Designing a minibinder against a Uup C-terminal domain protein

The target was an ABC transporter Uup C-terminal domain-containing protein from a Verrucomicrobiota bacterium. Its site ran along helices and a connecting loop, mixing glutamates with aliphatic and aromatic side chains.

Target sequence: MDKSKATSARTALTAGSNGNDEDRVTAAPDRPVPGLREQKAQKRLEAETRNAVAKARREKEKRLHELEMKIAALEGQQKELAAALEDPTAYEPGGRATAINRDLSSLADDLARLTAEWENATALVAP

Starting binder, 87 residues: KRKKRKKGIEKRMKRMRKRLKRRRKEVKIIQELIEAILSFLDLLPKAAKKKPGHGNGKDDEILKIIFKLAIALAIALMAMILKRARQ

A model of the two together, with the target as the first chain:
Amino acid sequence: MDKSKATSARTALTAGSNGNDEDRVTAAPDRPVPGLREQKAQKRLEAETRNAVAKARREKEKRLHELEMKIAALEGQQKELAAALEDPTAYEPGGRATAINRDLSSLADDLARLTAEWENATALVAP
Amino acid sequence: KRKKRKKGIEKRMKRMRKRLKRRRKEVKIIQELIEAILSFLDLLPKAAKKKPGHGNGKDDEILKIIFKLAIALAIALMAMILKRARQ
Repeated sequence: MDKSKATSARTALTAGSNGNDEDRVTAAPDRPVPGLREQKAQKRLEAETRNAVAKARREKEKRLHELEMKIAALEGQQKELAAALEDPTAYEPGGRATAINRDLSSLADDLARLTAEWENATALVAP
Repeated sequence: KRKKRKKGIEKRMKRMRKRLKRRRKEVKIIQELIEAILSFLDLLPKAAKKKPGHGNGKDDEILKIIFKLAIALAIALMAMILKRARQ
């Protein structure tokens, strides 16, 4: 017998059905209560403030991630250009060594700019 | 909770800052090597402009070999830096 019946399975089914705590809210004060209206407005403002703060945090983190992806892409381009300069033919007359070195300098400037933006963005995420 | 998330973000940012600083130094060294190579190449035509018959021609060939060896060494050094950066 009988006590090992799947009470836990039925408990899981019933636990998912009821957020009925709202049914117990007395929604009809029978007289004007100035504190009550002001309390509802205050709670709404607080919820809106929390949502705005969370949204701002997500946007700051999104920008930080985007900067990190851009930095990684430029670092990859630097590696590819530097690898091309390991080929001695790049230094022959008509070779690309001078142009590649110029491109490396341009990438270094872009990376310095993005790094500064990344530092500012980290300060906003982790003040 | 919040303290753990902030600490994890700070560790990631510290590692990235260190990586970016190291890579900037490596690229600067690589560019100095490239500029040295290009400067040596600019000297090759001047070294080859010696009058024909001044000296015994052997000095010209030795100079060309020395320049080529210096260039090959600088390229090898650059390749070693790049290999280390991939680690």

All structures and binding effects described here were computed, and none was measured. Each variant carried one or two swaps in the binder and was compared with the incumbent, the best design up to that point.

1. Tyrosine in place of Met13, in the binder's first helix, left predicted affinity about the same. The ring lay against target Leu64, Trp118 and Thr122, as methionine had. This patch apparently accepted either large side chain.

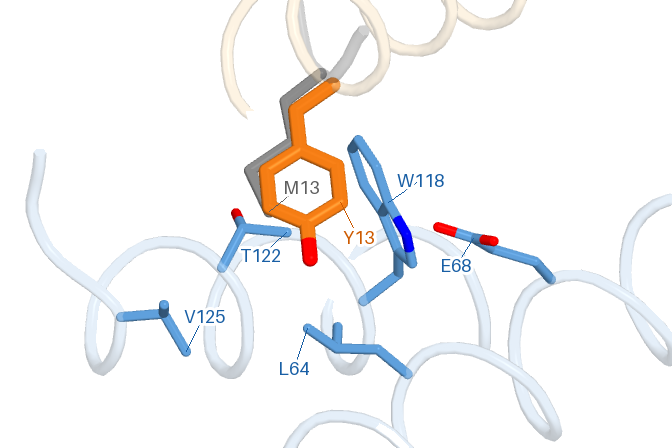
Tyrosine in place of Met13 near target Leu64, Trp118 and Thr122, with the old side chain gray, the new one orange and target residues blue. Throughout, dashed lines are the polar contacts of just the one model drawn; the discussion ignores those that don't recur across predictions.

2. With leucine in place of Gln31, predicted binding hardly moved. Glutamine had hydrogen-bonded to target Asn101 and Ser105 and rested against Leu104. Leucine gave up those bonds but packed against Leu104 and Ser105, and new packing elsewhere may have helped compensate.

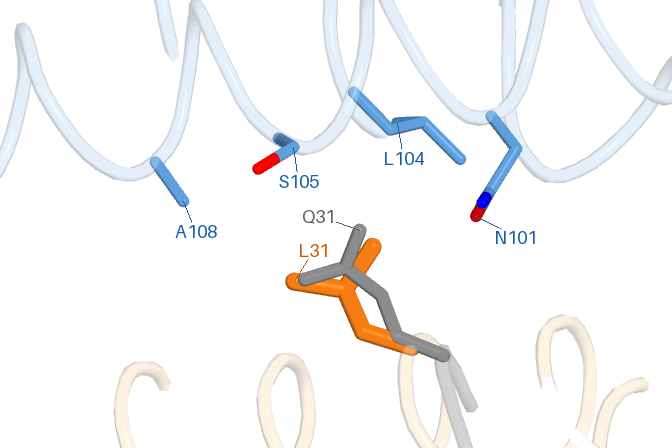
Leucine in place of Gln31 near target Asn101, Leu104 and Ser105.

3. Lysine in place of Arg24 made no appreciable difference to predicted binding. Arginine had only grazed target Ala112 and Thr115, and lysine kept the positive charge without any lasting contact.

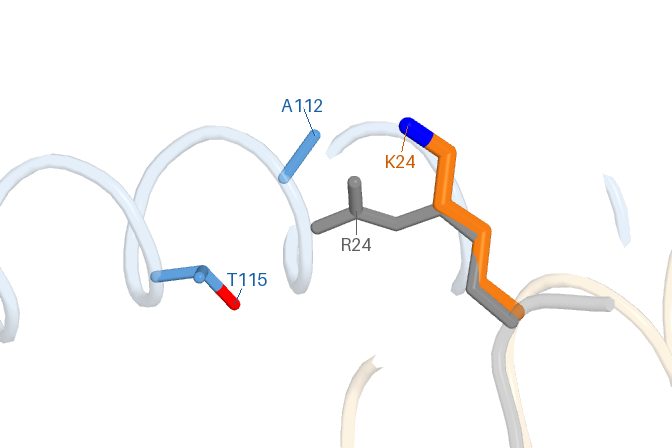
Lysine in place of Arg24 near target Ala112 and Thr115.

4. Methionine in place of Leu38, together with asparagine in place of Leu41, gave a poorer predicted binder. Methionine reached target Thr98, while asparagine traded leucine's packing on target Tyr91 for a backbone hydrogen bond. Losing nonpolar cover on that ring was a plausible cost, but neither swap was tested alone.

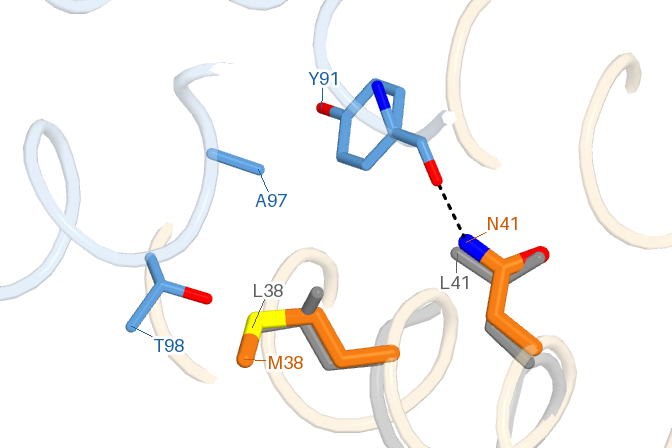
Methionine in place of Leu38 and asparagine in place of Leu41 near target Tyr91, Ala97 and Thr98.

5. Arginine in place of Ile75, in the second helix, left predicted affinity roughly level. Isoleucine had packed against target Glu86, Pro88 and Tyr91. Arginine lost Tyr91 but added a hydrogen bond to the Glu86 backbone, perhaps an even exchange.

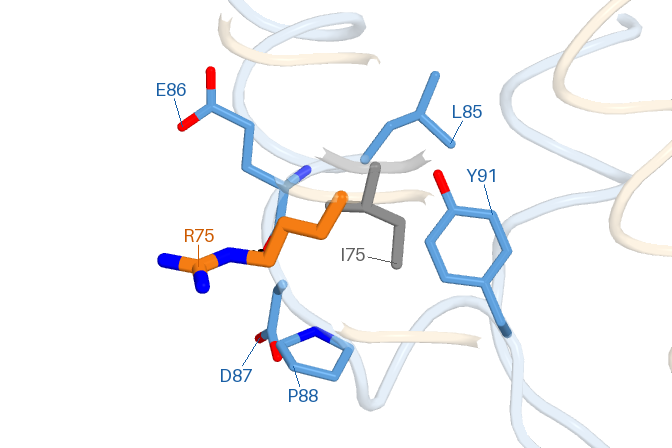
Arginine in place of Ile75 near target Glu86, Pro88 and Tyr91.

6. Valine in place of Met16 was predicted to bind about as well as the incumbent. The shorter side chain kept target Trp118 but no longer reached Glu68 or Ile71, suggesting that those two contacts added little.

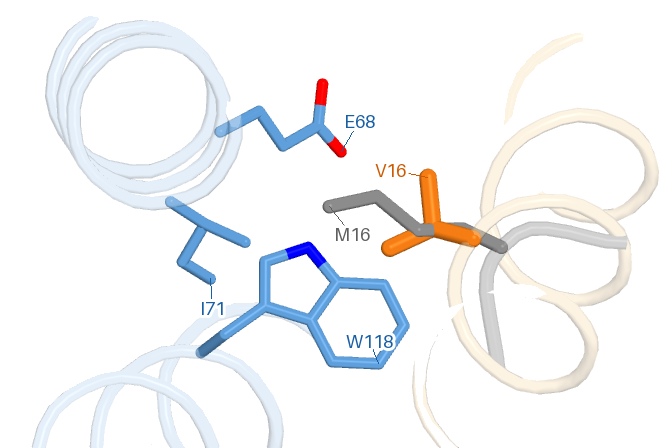
Valine in place of Met16 near target Glu68, Ile71 and Trp118.

7. Histidine in place of Arg17 had little effect on predicted binding. Packing against target Trp118 survived and the salt bridge to Glu119 disappeared, so that bridge seemed dispensable.

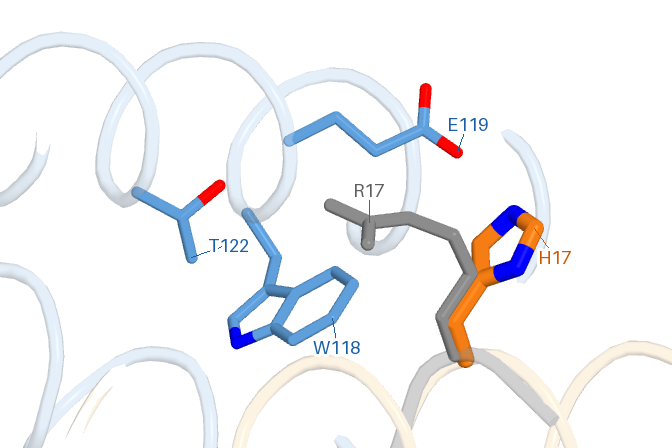
Histidine in place of Arg17 near target Trp118 and Glu119.

8. Lysine in place of Ala79 was predicted to improve binding, and this variant became the incumbent. Alanine had made no stable contact from the second helix, whereas lysine reached target Glu86. Its length and positive charge probably suited this acidic neighbour, although no salt bridge appeared. Binder Ile34 also gained contact with target Tyr91.

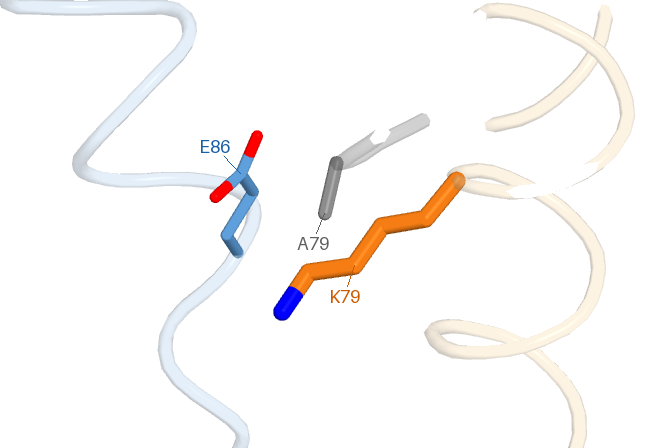
Lysine in place of Ala79 near target Glu86.

9. With tyrosine in place of Arg12 and valine in place of Arg17, predicted affinity fell sharply. Tyrosine replaced a salt bridge to target Glu68 with a hydrogen bond and packing, while valine kept Trp118 but lost Glu119. Because histidine had dropped the Glu119 bridge harmlessly, suspicion fell on position 12 or on the combined loss of charge, though valine itself could not be excluded.

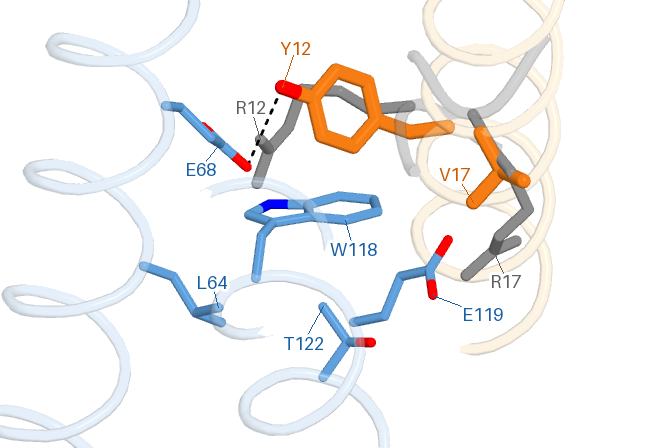
Tyrosine in place of Arg12 and valine in place of Arg17 near target Glu68, Trp118 and Glu119.

10. Glutamine in place of Val27 was predicted to impair binding. Valine had scarcely reached target Gln78; glutamine packed against it and hydrogen-bonded to both Gln78 and the Leu104 backbone. The added contacts did not explain the decline, though taking a polar group out of water can cost more than its new bonds repay.

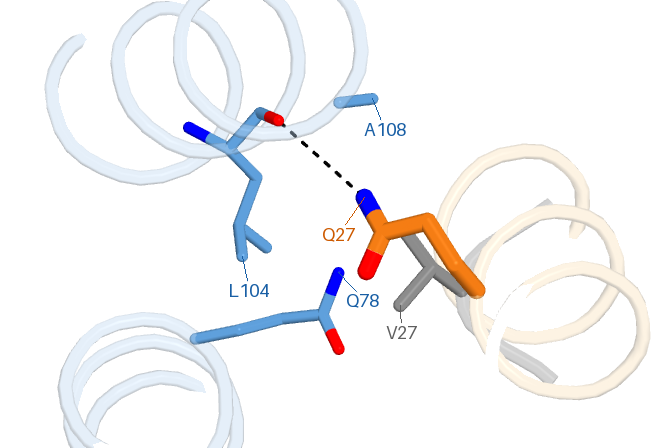
Glutamine in place of Val27 near target Gln78 and Leu104.

11. Predicted affinity stayed about level with alanine in place of Glu35. Glutamate had merely brushed target Asn101, so there was evidently little to lose by shortening it.

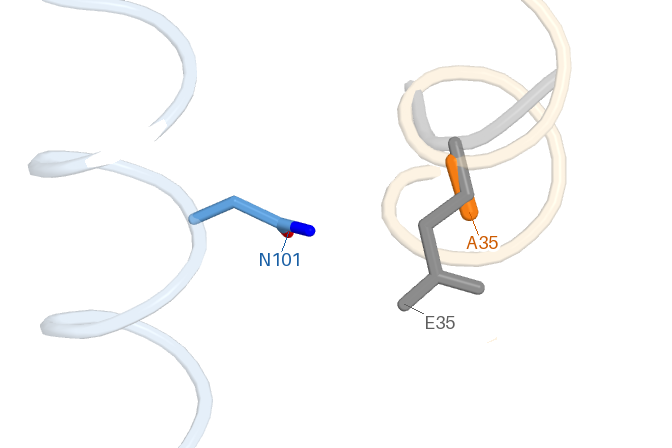
Alanine in place of Glu35 near target Asn101.

12. Lysine in place of Arg17, with phenylalanine in place of Ile34, produced a better predicted binder and a new incumbent, which retained Lys79. Lysine still lay against target Trp118 and Glu119, without the salt bridge. Phenylalanine kept isoleucine's contacts with target Leu85, Tyr91 and Asn101 and added Ala97 and Thr98. The broad ring may have filled this hollow more completely, but the two swaps were never separated.

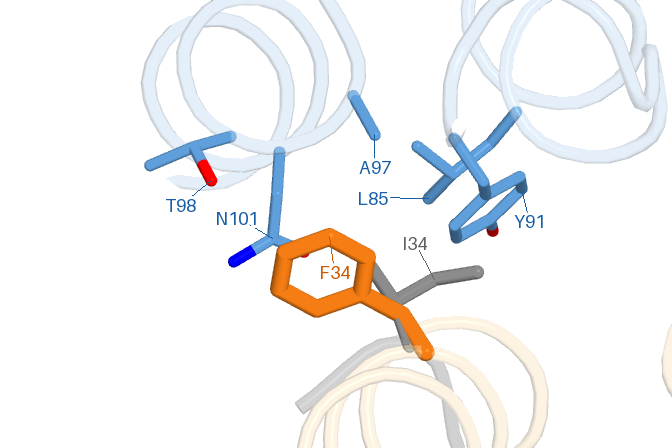
Phenylalanine in place of Ile34 near target Leu85, Tyr91, Ala97, Thr98 and Asn101.

13. Phenylalanine in place of Leu38, with arginine in place of Ile75, made a much poorer predicted binder. Like leucine, the ring only skimmed target Tyr91 and Thr98. Arginine kept just Pro88, and binder Leu82 and Arg86 both lost target Glu86. Arginine had been tolerated in the starting design, so the cause may have been the added ring, the changed incumbent or the combination.

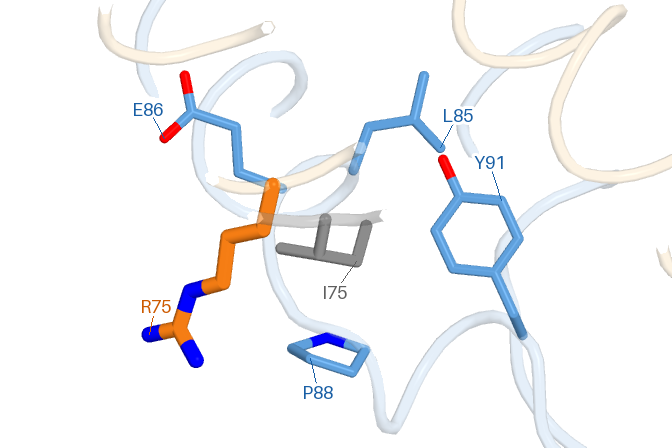
Arginine in place of Ile75 near target Glu86, Pro88 and Tyr91.

14. Predicted affinity fell with leucine in place of Ile75. Both isomers packed against target Glu86, Pro88 and Tyr91, but binder Met78 lost target Glu86, and binder Gln31 lost target Leu104. The different branching may have shifted how the helices sat.

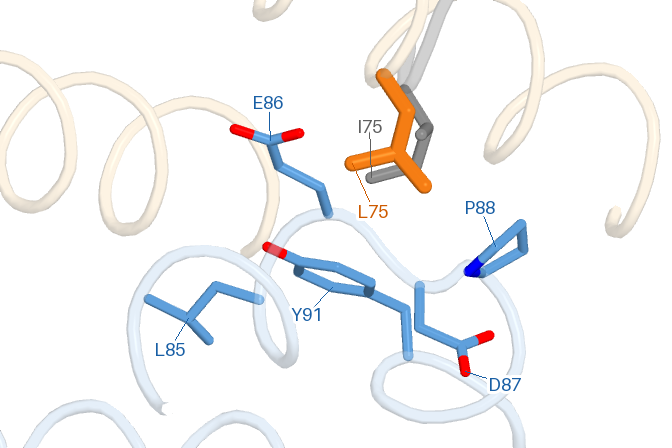
Leucine in place of Ile75 near target Glu86, Pro88 and Tyr91.

15. Isoleucine in place of Arg24 was predicted to impair binding severely. Arginine had no lasting contact in this incumbent, and isoleucine gained one with target Leu111. However, binder Gln31 lost its hydrogen bonds to target Asn101, and binder Leu20 moved from target Glu75 to Ile71. Since lysine had been tolerated, lost charge or a displaced helix was a possible explanation.

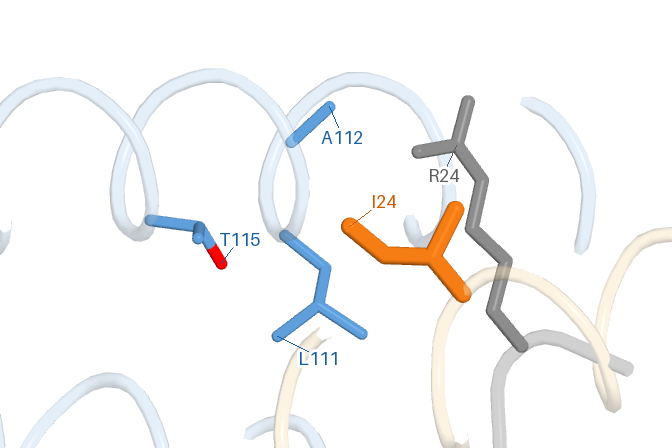
Isoleucine in place of Arg24 near target Leu111, Ala112 and Thr115.

16. Arginine in place of Ile75, with asparagine in place of Met78, gave a far poorer predicted binder. Both new residues hydrogen-bonded to target Glu86, but arginine lost Pro88 and Tyr91, and methionine's packing on Glu86 vanished. Binder Ile71, Leu82 and Arg86 also lost contacts. The polar pair apparently could not replace the second helix's packing.

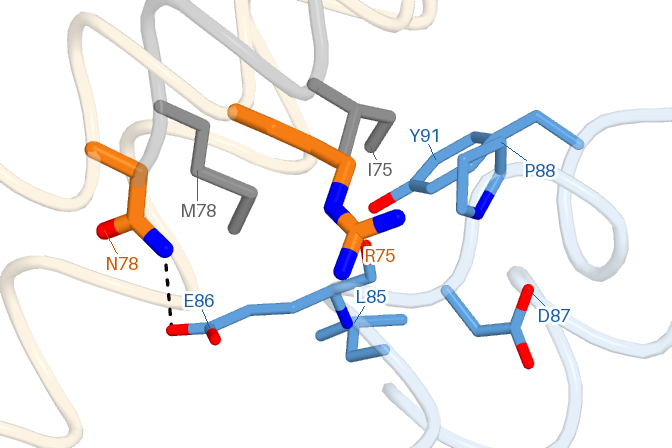
Arginine in place of Ile75 and asparagine in place of Met78 near target Glu86, Pro88 and Tyr91.

The best design overall was variant 12, carrying Lys17, Phe34 and Lys79. It was a far better predicted binder than the start, with a confidently modelled interface.

Final binder: KRKKRKKGIEKRMKRMKKRLKRRRKEVKIIQELFEAILSFLDLLPKAAKKKPGHGNGKDDEILKIIFKLAIALAIALMKMILKRARQ

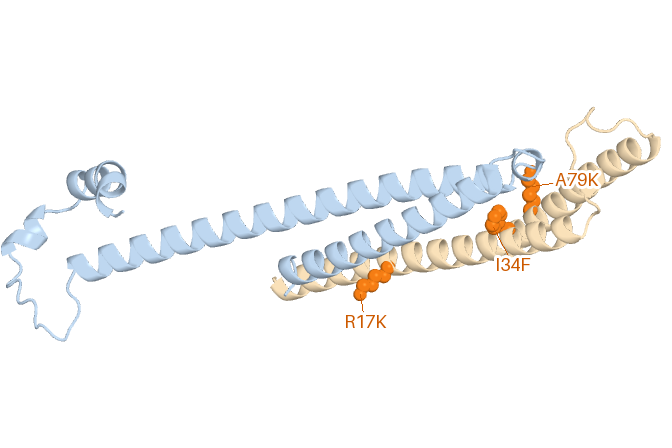
The whole final complex, with the target pale blue, the binder pale orange and the side chains that differ from the start as orange spheres.

The predictions favored nonpolar packing around target Leu85, Pro88 and Tyr91, supplied by binder Phe34, Ile37, Leu41, Ile71 and Ile75. Position 34 appeared to suit an aromatic ring, and position 75 preferred isoleucine to leucine. Target Trp118 was covered by binder positions 13, 16 and 17, each of which tolerated some variation. Binder position 31 accepted either hydrogen bonding or nonpolar packing.

The predictions also favored long, positive side chains near the target's glutamates. Binder Arg12 paired with Glu68, Arg19 and Arg23 with Glu75, and Arg86 with Glu86. Lysine at binder position 79 was the only swap to raise predicted affinity alone, although it made no steady contact in the final model.

The changes to avoid, according to the predictions, were glutamine at binder position 27, isoleucine at 24 and removing the charges at 12 and 17 together. Polar replacements at 41 and 78 were also suspect, though tested only in pairs. Extra hydrogen bonds were no guarantee of better predicted binding.